# Nanobody variants against a Mesorhizobium PilZ domain protein

The target is a PilZ domain-containing protein from Mesorhizobium, possibly one domain of a longer chain.

Target sequence: MDPSGPRKERRLHAREIVLKEATITTEDAEIGCSVRNQHENGAELRVAAGVKIPDRFVLHIQADGATYRAVVRWRRSERLGVQLYGGSPDI

The site lies mainly on beta strands. It centres on target residues A29 to S34, with E21, T23, T25 and H60 nearby and the loop residues A48 and V51 offering a hydrophobic patch. The binder is a nanobody of 124 residues.

Starting design: QVQLQESGGGLVQAGGSLRLSCTTSGLYSLIEADSWFRQAPGEEREFVGAISYSRSLTDYADSVKGRFTISRDNAKNTFYLQMNSLKTEDTAVYYCAKSWAFTRNMRDSLAAYWGQGTQVTVSS

The two are predicted to dock like this:
Amino acid sequence: MDPSGPRKERRLHAREIVLKEATITTEDAEIGCSVRNQHENGAELRVAAGVKIPDRFVLHIQADGATYRAVVRWRRSERLGVQLYGGSPDI
Amino acid sequence: QVQLQESGGGLVQAGGSLRLSCTTSGLYSLIEADSWFRQAPGEEREFVGAISYSRSLTDYADSVKGRFTISRDNAKNTFYLQMNSLKTEDTAVYYCAKSWAFTRNMRDSLAAYWGQGTQVTVSS
């Protein structure tokens, strides 16, 4: 693992870890989260504890300028593995 | 460092109105709600109302619904609490907060940043 020195750029795409800001939207909540890993059909999200996240929700990823439908595939502590569908661009 | 500063508190007669302001300085991320709480002497802090960052959702405590309105001016980094038809029961220190999530009946544990509080006193 590289040291945390001069290569701390939050928007760089690296093969290790890239964090993007995102918003989970449900029927009655809007919840901030981070996208730890993203690939063609899914992502790993980090969500602070204390709010229940349903199995299905809308996910807006700021850097993509896009909104996805998300389905939870696994949950572990403050992390969610989700499958992503759609990817509708912001207008 | 993120700082929130309330203003607009004071003494007002029952039936009157006040508008509180909360000005935010500093950089922040992962904030999804702006909210107001209040605390009367000897009481636990209670939720007053919140607006989601997208402004698509609002929620208010039953005791203030219809009388209080939250709004936000993003250009000024400021959000507001308009308080109308004030009652003596509204007397409290009012706190603004920014929270990492919006939920109904928000708990203060969702707040990431707090203001210092401003006193509102409603006299009969």
């Amino acid at each position: 693992m590289d040291p945390s020195g001069p290569r701390k750029e939050r928007r760089l795409h690296a093969r290790e870890i890239v964090l993007k800001e995102a918003t989970i939207t449900t029927e009655d909540a809007e919840i901030g989260c981070s996208v730890r890993n993203q690939h063609e059909n899914g992502a790993e999200l980090r969500v602070a504890a204390g709010v229940k996240i349903p199995d299905r929700f809308v996910l807006h990823i700021q850097a993509d300028g896009a909104t996805y439908r998300a389905v939870v595939r696994w949950r572990r502590s403050e992390r969610l593995g989700v499958q992503l569908y759609g990817g509708s661009p912001d207008i | 460092q993120v700082q929130l500063q309330e203003s607009g508190g004071g003494l007002v007669q029952a039936g009157g109105s006040l508008r509180l302001s909360c000005t935010t300085s500093g950089l922040y991320s992962l904030i999804e709600a702006d909210s107001w709480f209040r605390q009367a002497p000897g009481e636990e802090r209670e939720f007053v109302g919140a607006i989601s960052y997208s402004r698509s959702l609002t929620d208010y405590a039953d005791s203030v619904k219809g009388r209080f309105t939250i709004s936000r001016d993003n250009a000024k980094n400021t959000f507001y609490l308009q308080m109308n038809s004030l009652k003596t029961e509204d007397t409290a220190v009012y706190y603004c907060a920014k929270s990492w999530a919006f939920t109904r009946n928000m708990r203060d544990s969702l707040a990431a940043y707090w203001g210092q509080g401003t006193q509102v006193t409603v006299s009969s």

All structures and binding effects described here are computed predictions, and none has been measured. Numbering is sequential along each chain and follows no antibody scheme. Each mutant is built on and compared with the baseline, the best design up to that point.

## CDR3 and CDR2 around target E30

The mutant F102->R alters a CDR3 residue whose backbone hydrogen-bonds to the backbone of target E30. It ranks worse than the starting design, which remains the baseline. No reliable bound arrangement emerges, so the cause is uncertain. Arginine has the same backbone groups, which suggests that the side chain matters too, perhaps in positioning the loop.

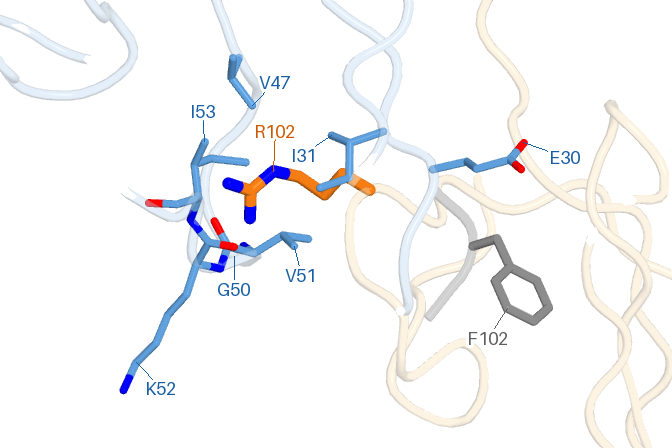
Binder F102->R is laid onto the baseline pose near target E30, I31, V51 and K52, with the old side chain in gray, the new one in orange and target residues in blue. Only one of the repeated predictions is pictured each time, with dashes for its possible hydrogen bonds; the text goes by what most predictions agree on, which may be fewer bonds.

In CDR2, S52->D replaces a serine that only grazes target E30. The replacement is predicted to weaken binding and is dropped. Its contacts cannot be assigned with confidence, but a carboxylate beside E30 could be repelled, and even a little extra bulk may be unwelcome.

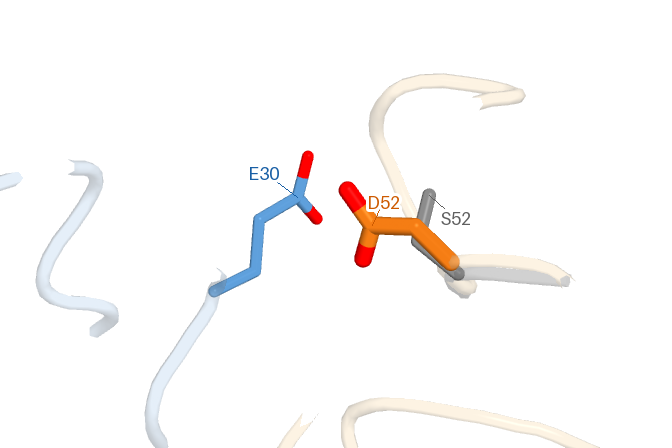
Binder S52->D is overlaid on the baseline pose beside target E30.

T103->R puts a long, positive side chain where a CDR3 threonine lightly brushes target D28, A29 and V51. This mutant underperforms in silico and yields no dependable complex. The nearby acid might seem a natural partner, but arginine may be too large for the position.

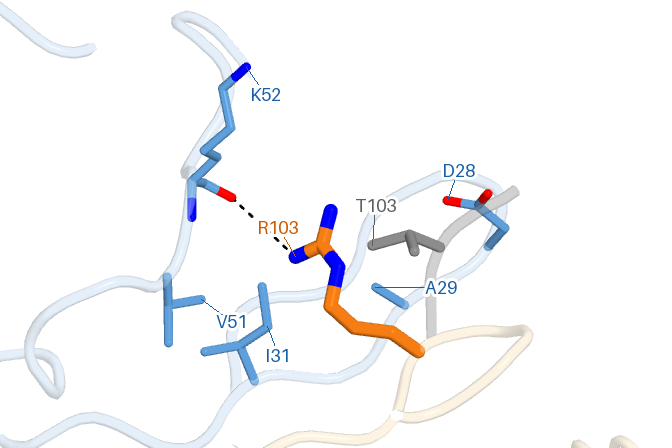
Binder T103->R is shown with target D28, A29, I31, V51 and K52.

S52->H returns to the serine at the edge of target E30, this time with an imidazole ring. The mutant is expected to be a weaker binder, and its placement is uncertain. Since an acid and a largely neutral ring both lose to serine, limited room is a likelier shared explanation than charge.

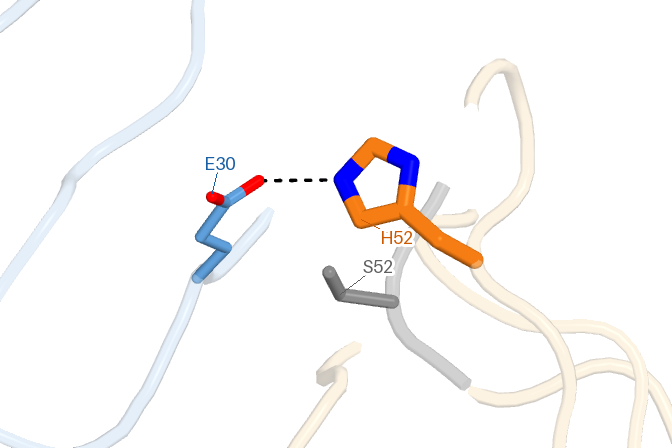
Binder S52->H appears next to target E30.

W100->V/F102->K changes two CDR3 aromatics. Binder W100 rests against target I31, A48, A49 and V51 and pairs its backbone with target G32, while F102 pairs with the E30 backbone. The combination is predicted to be deleterious, with no trustworthy geometry to inspect. Valine probably covers less of the hydrophobic patch, although the lysine could be responsible, given the result with arginine at 102.

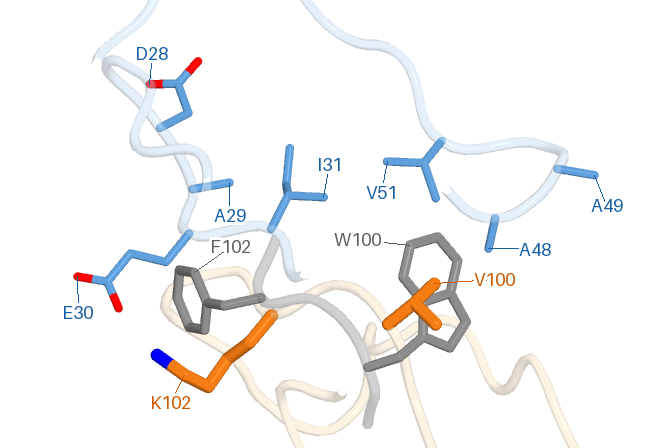
Binder W100->V/F102->K is shown among target residues including E30, I31, A48 and V51.

## The three loops along the target strands

L30->R/A101->P replaces a CDR1 leucine lying against target E21 and C33 and a CDR3 alanine lying against target I31. The pair ranks worse and gives no convincing bound model. Proline removes a backbone NH and restricts the chain between binder W100 and F102, so it could disturb their pairing with the target strand. Its effect cannot be separated from that of the arginine.

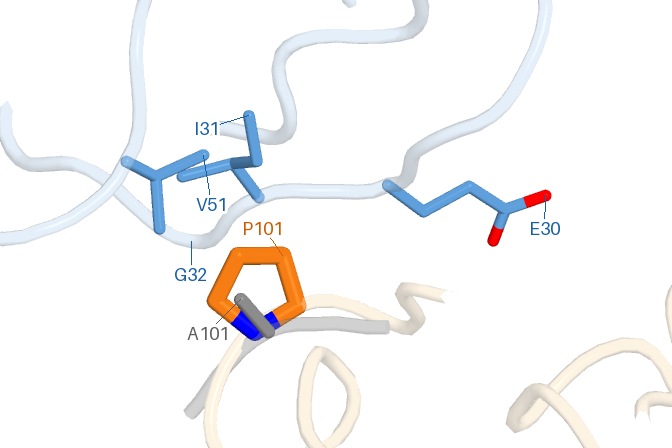
Binder A101->P is superimposed on the baseline pose with target E30, I31, G32 and V51.

S52->Y/R104->H alters two marginal contacts, that of binder S52 with target E30 and that of binder R104 with target D28. Binding is predicted to weaken, so the starting design is still the baseline. The new contacts are unresolved. Tyrosine would fit the pattern of crowding at 52, though losing a positive charge near D28 may also count.

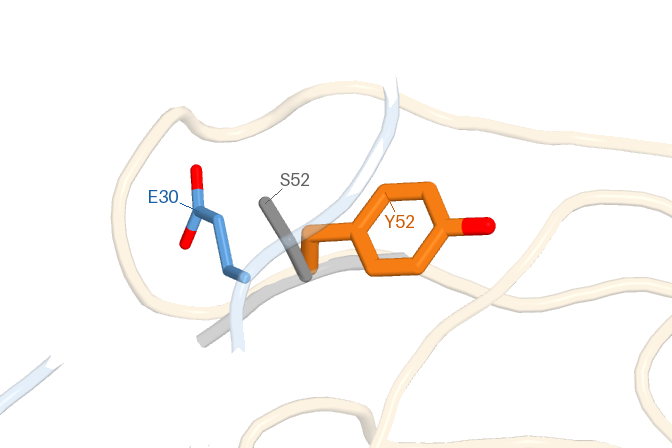
Binder S52->Y is placed on the baseline pose next to target E30.

E32->G/S56->L spans CDR1 and CDR2. Binder E32 hydrogen-bonds to target T23 and presses against T23, E30, I31 and G32, with its negative charge close to that of E30. Binder S56 hydrogen-bonds to that same target glutamate. The mutant ranks far better and becomes the baseline, with both replacements carried forward.

The new glycine only skims target E30, I31 and G32, and L56 makes no lasting target contact. Binder L30 trades target E21 for R46 and V47, while binder W100 loses its packing against I31 and A49. Relief of repulsion or crowding near E30 plausibly outweighs the lost contacts, but neither replacement is tested alone.

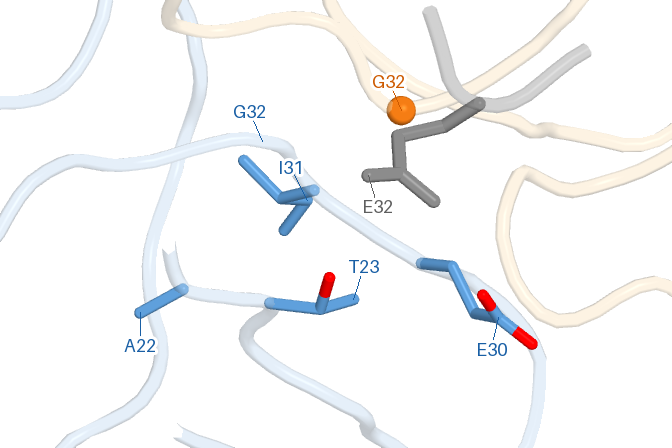
Binder E32->G is shown facing target A22, T23, E30, I31 and G32.

## Target E21 and the central strand

Y28->H exchanges a CDR1 tyrosine in faint contact with target E21 for a smaller ring. It underperforms the new baseline in silico and is set aside. Histidine touches E21 just as faintly, so the contacts do not explain the difference.

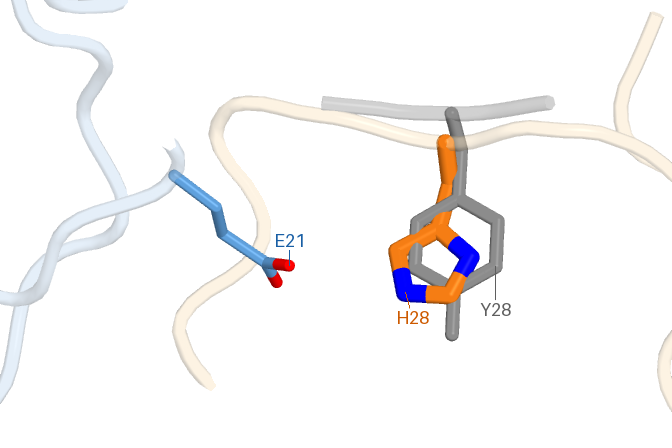
Binder Y28->H is drawn beside target E21.

In Y53->M/F102->I, the CDR2 tyrosine being replaced hydrogen-bonds to target E21, and the phenylalanine holds its backbone bond to target E30. This mutant is expected to be a far weaker binder, and no credible complex is obtained. Either change could be at fault, but every mutant lacking F102 has ranked worse, which hints that its ring supports the CDR3 conformation.

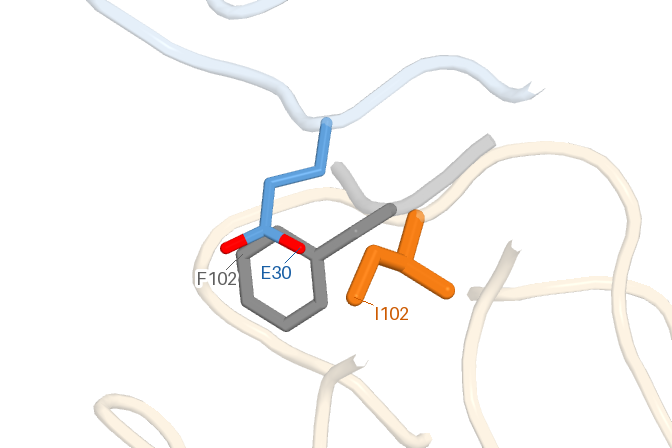
Binder F102->I is shown with target E30.

W100->N puts a small polar amide in place of the indole. In this baseline, binder W100 leans on target A48 and shares a backbone hydrogen bond with target G32. The replacement is predicted to be strongly deleterious. Although the mutant's bound geometry is unclear, this single change isolates the importance of tryptophan, probably as a broad nonpolar cover for the target loop.

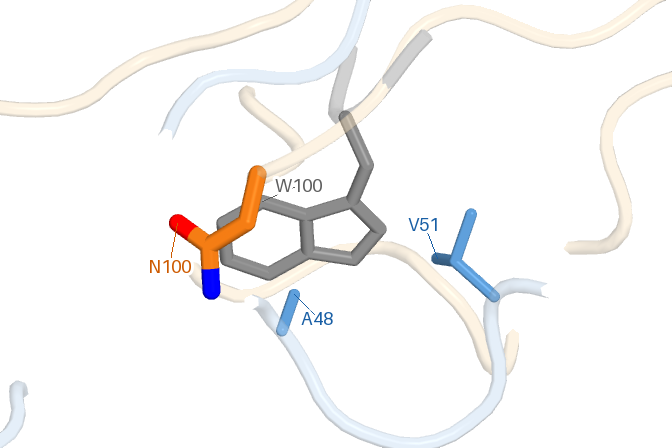
Binder W100->N appears with target A48 and V51.

Y28->G/S54->N removes the ring that brushes target E21 and enlarges a CDR2 serine that hydrogen-bonds to target E30 through both backbone and side chain. The mutant ranks far worse and cannot be placed reliably on the target. Glycine may loosen CDR1, or asparagine may upset the bonding to E30, and the pair does not distinguish these possibilities.

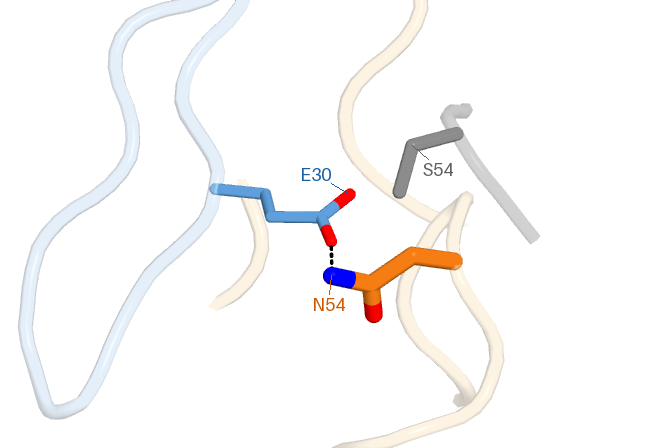
Binder S54->N is drawn next to target E30.

## CDR2 and the surface around target T23

L27->Y/Y53->S changes a CDR1 leucine with no persistent target contact and the tyrosine that hydrogen-bonds to target E21. It outperforms the baseline in silico, and both replacements are kept. Binder Y27 likewise finds no stable partner on the target, and S53 just reaches target E30, so the contacts offer little explanation. The bond from position 53 to E21 appears dispensable, at least in this combination.

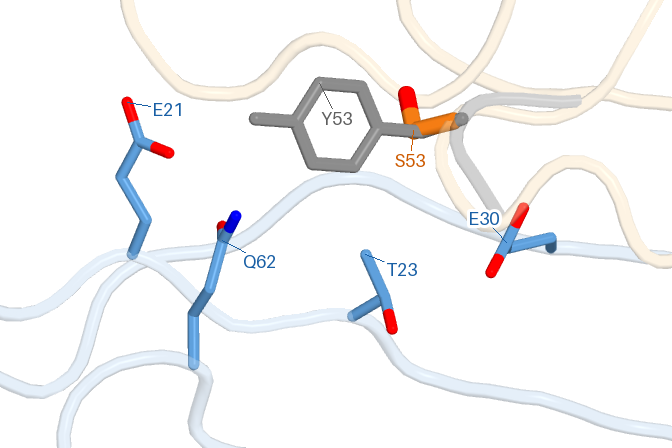
Binder Y53->S is shown with target E21, T23, E30 and Q62.

S54->I/W100->N replaces the serine bonded to target E30 together with the tryptophan that covers target A48 and V51 and pairs with the target G32 backbone. The combination is predicted to weaken binding greatly and leaves no well-defined complex. W100->N alone caused a large drop on the previous baseline, so this result says little about isoleucine at 54.

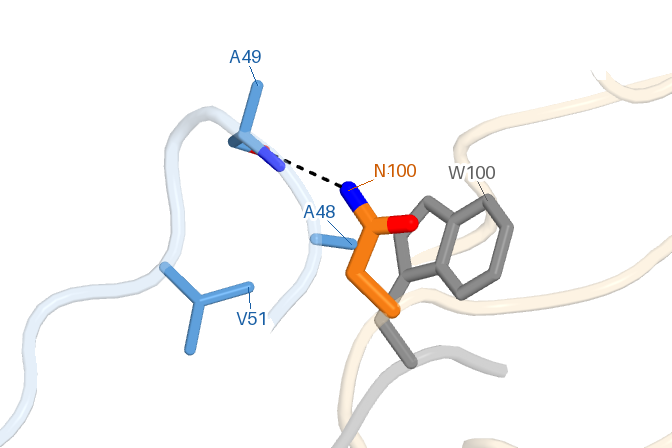
Binder W100->N is drawn near target A48, A49 and V51.

S54->Q/R104->K lengthens the residue that hydrogen-bonds to target E30 and conserves the positive charge of the one skirting target D28. The pair is predicted to be neutral, and the baseline stands. Binder Q54 lies against target T23, E30 and H60, hydrogen-bonds to H60 and bonds to E30 through its backbone. Binder R55 gains a backbone hydrogen bond to E30, while K104 has no consistent target contact. The gains may be offset by the cost of burying a polar amide or by the change at 104.

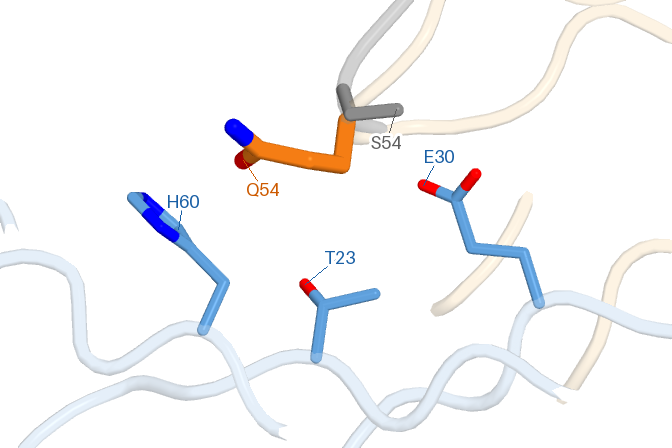
Binder S54->Q is shown among target T23, E30 and H60.

S54->L gives up the serine hydroxyl that bonds to target E30 for a branched hydrocarbon. The replacement is predicted to be beneficial and joins the baseline. Leucine settles against target T23 and H60, and its backbone hydrogen-bonds to E30. Neighbouring binder R55 now rests on target T25 and hydrogen-bonds to the backbones of T26 and A29. Leucine probably fills the space that glutamine reaches without burying a polar group, and it may help seat R55.

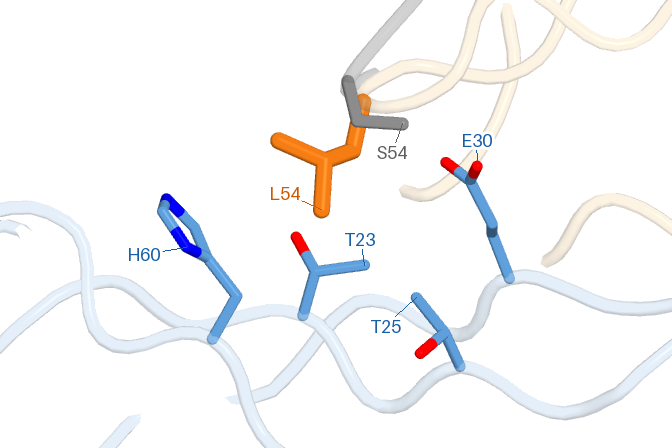
Binder S54->L is shown with target T23, T25, E30 and H60.

## The assembled interface

The best design overall carries L27->Y/E32->G/Y53->S/S54->L/S56->L. It ranks far better than the starting design, and its interface is predicted with confidence.

Final sequence: QVQLQESGGGLVQAGGSLRLSCTTSGYYSLIGADSWFRQAPGEEREFVGAISSLRLLTDYADSVKGRFTISRDNAKNTFYLQMNSLKTEDTAVYYCAKSWAFTRNMRDSLAAYWGQGTQVTVSS

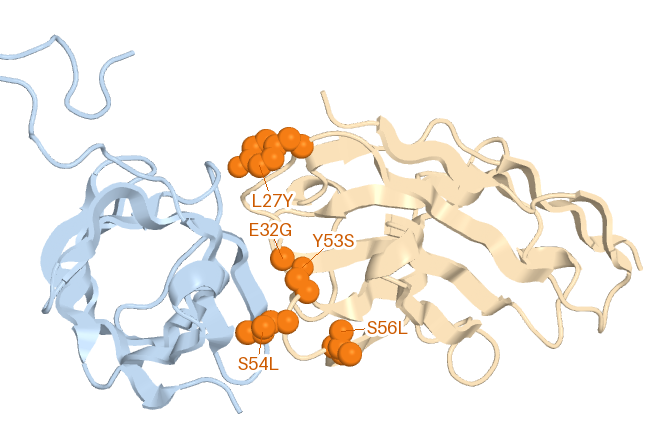
The whole final complex shows the target in pale blue and the binder in pale orange, with side chains that differ from the start as orange spheres.

The predictions favor a CDR3 that pairs with the target strand, through backbone bonds from binder W100 to target G32 and from binder F102 to target E30. Position 100 calls for a large aromatic over target A48 and V51, and phenylalanine is the preferred residue among those tried at 102. Binder A101 against target I31 and binder L30 against target C33 and S34 add nonpolar packing, while binder R104 forms a salt bridge with target D28.

Target E30 is the polar hub, accepting hydrogen bonds from binder S52 and the backbones of S53, L54 and R55, along with a salt bridge from R55. The favored CDR2 has a small hydroxyl at 52, leucine at 54 against target T23 and H60, and arginine at 55, though that residue is never varied. Glycine at binder 32 with leucine at 56, and tyrosine at 27 with serine at 53, are supported only as pairs.

The predictions argue against larger residues at binder 52, a small polar residue at 100, arginine at 102 or 103, and histidine at 28. More tentatively, they also disfavor proline at 101 and an acidic binder side chain close to target E30.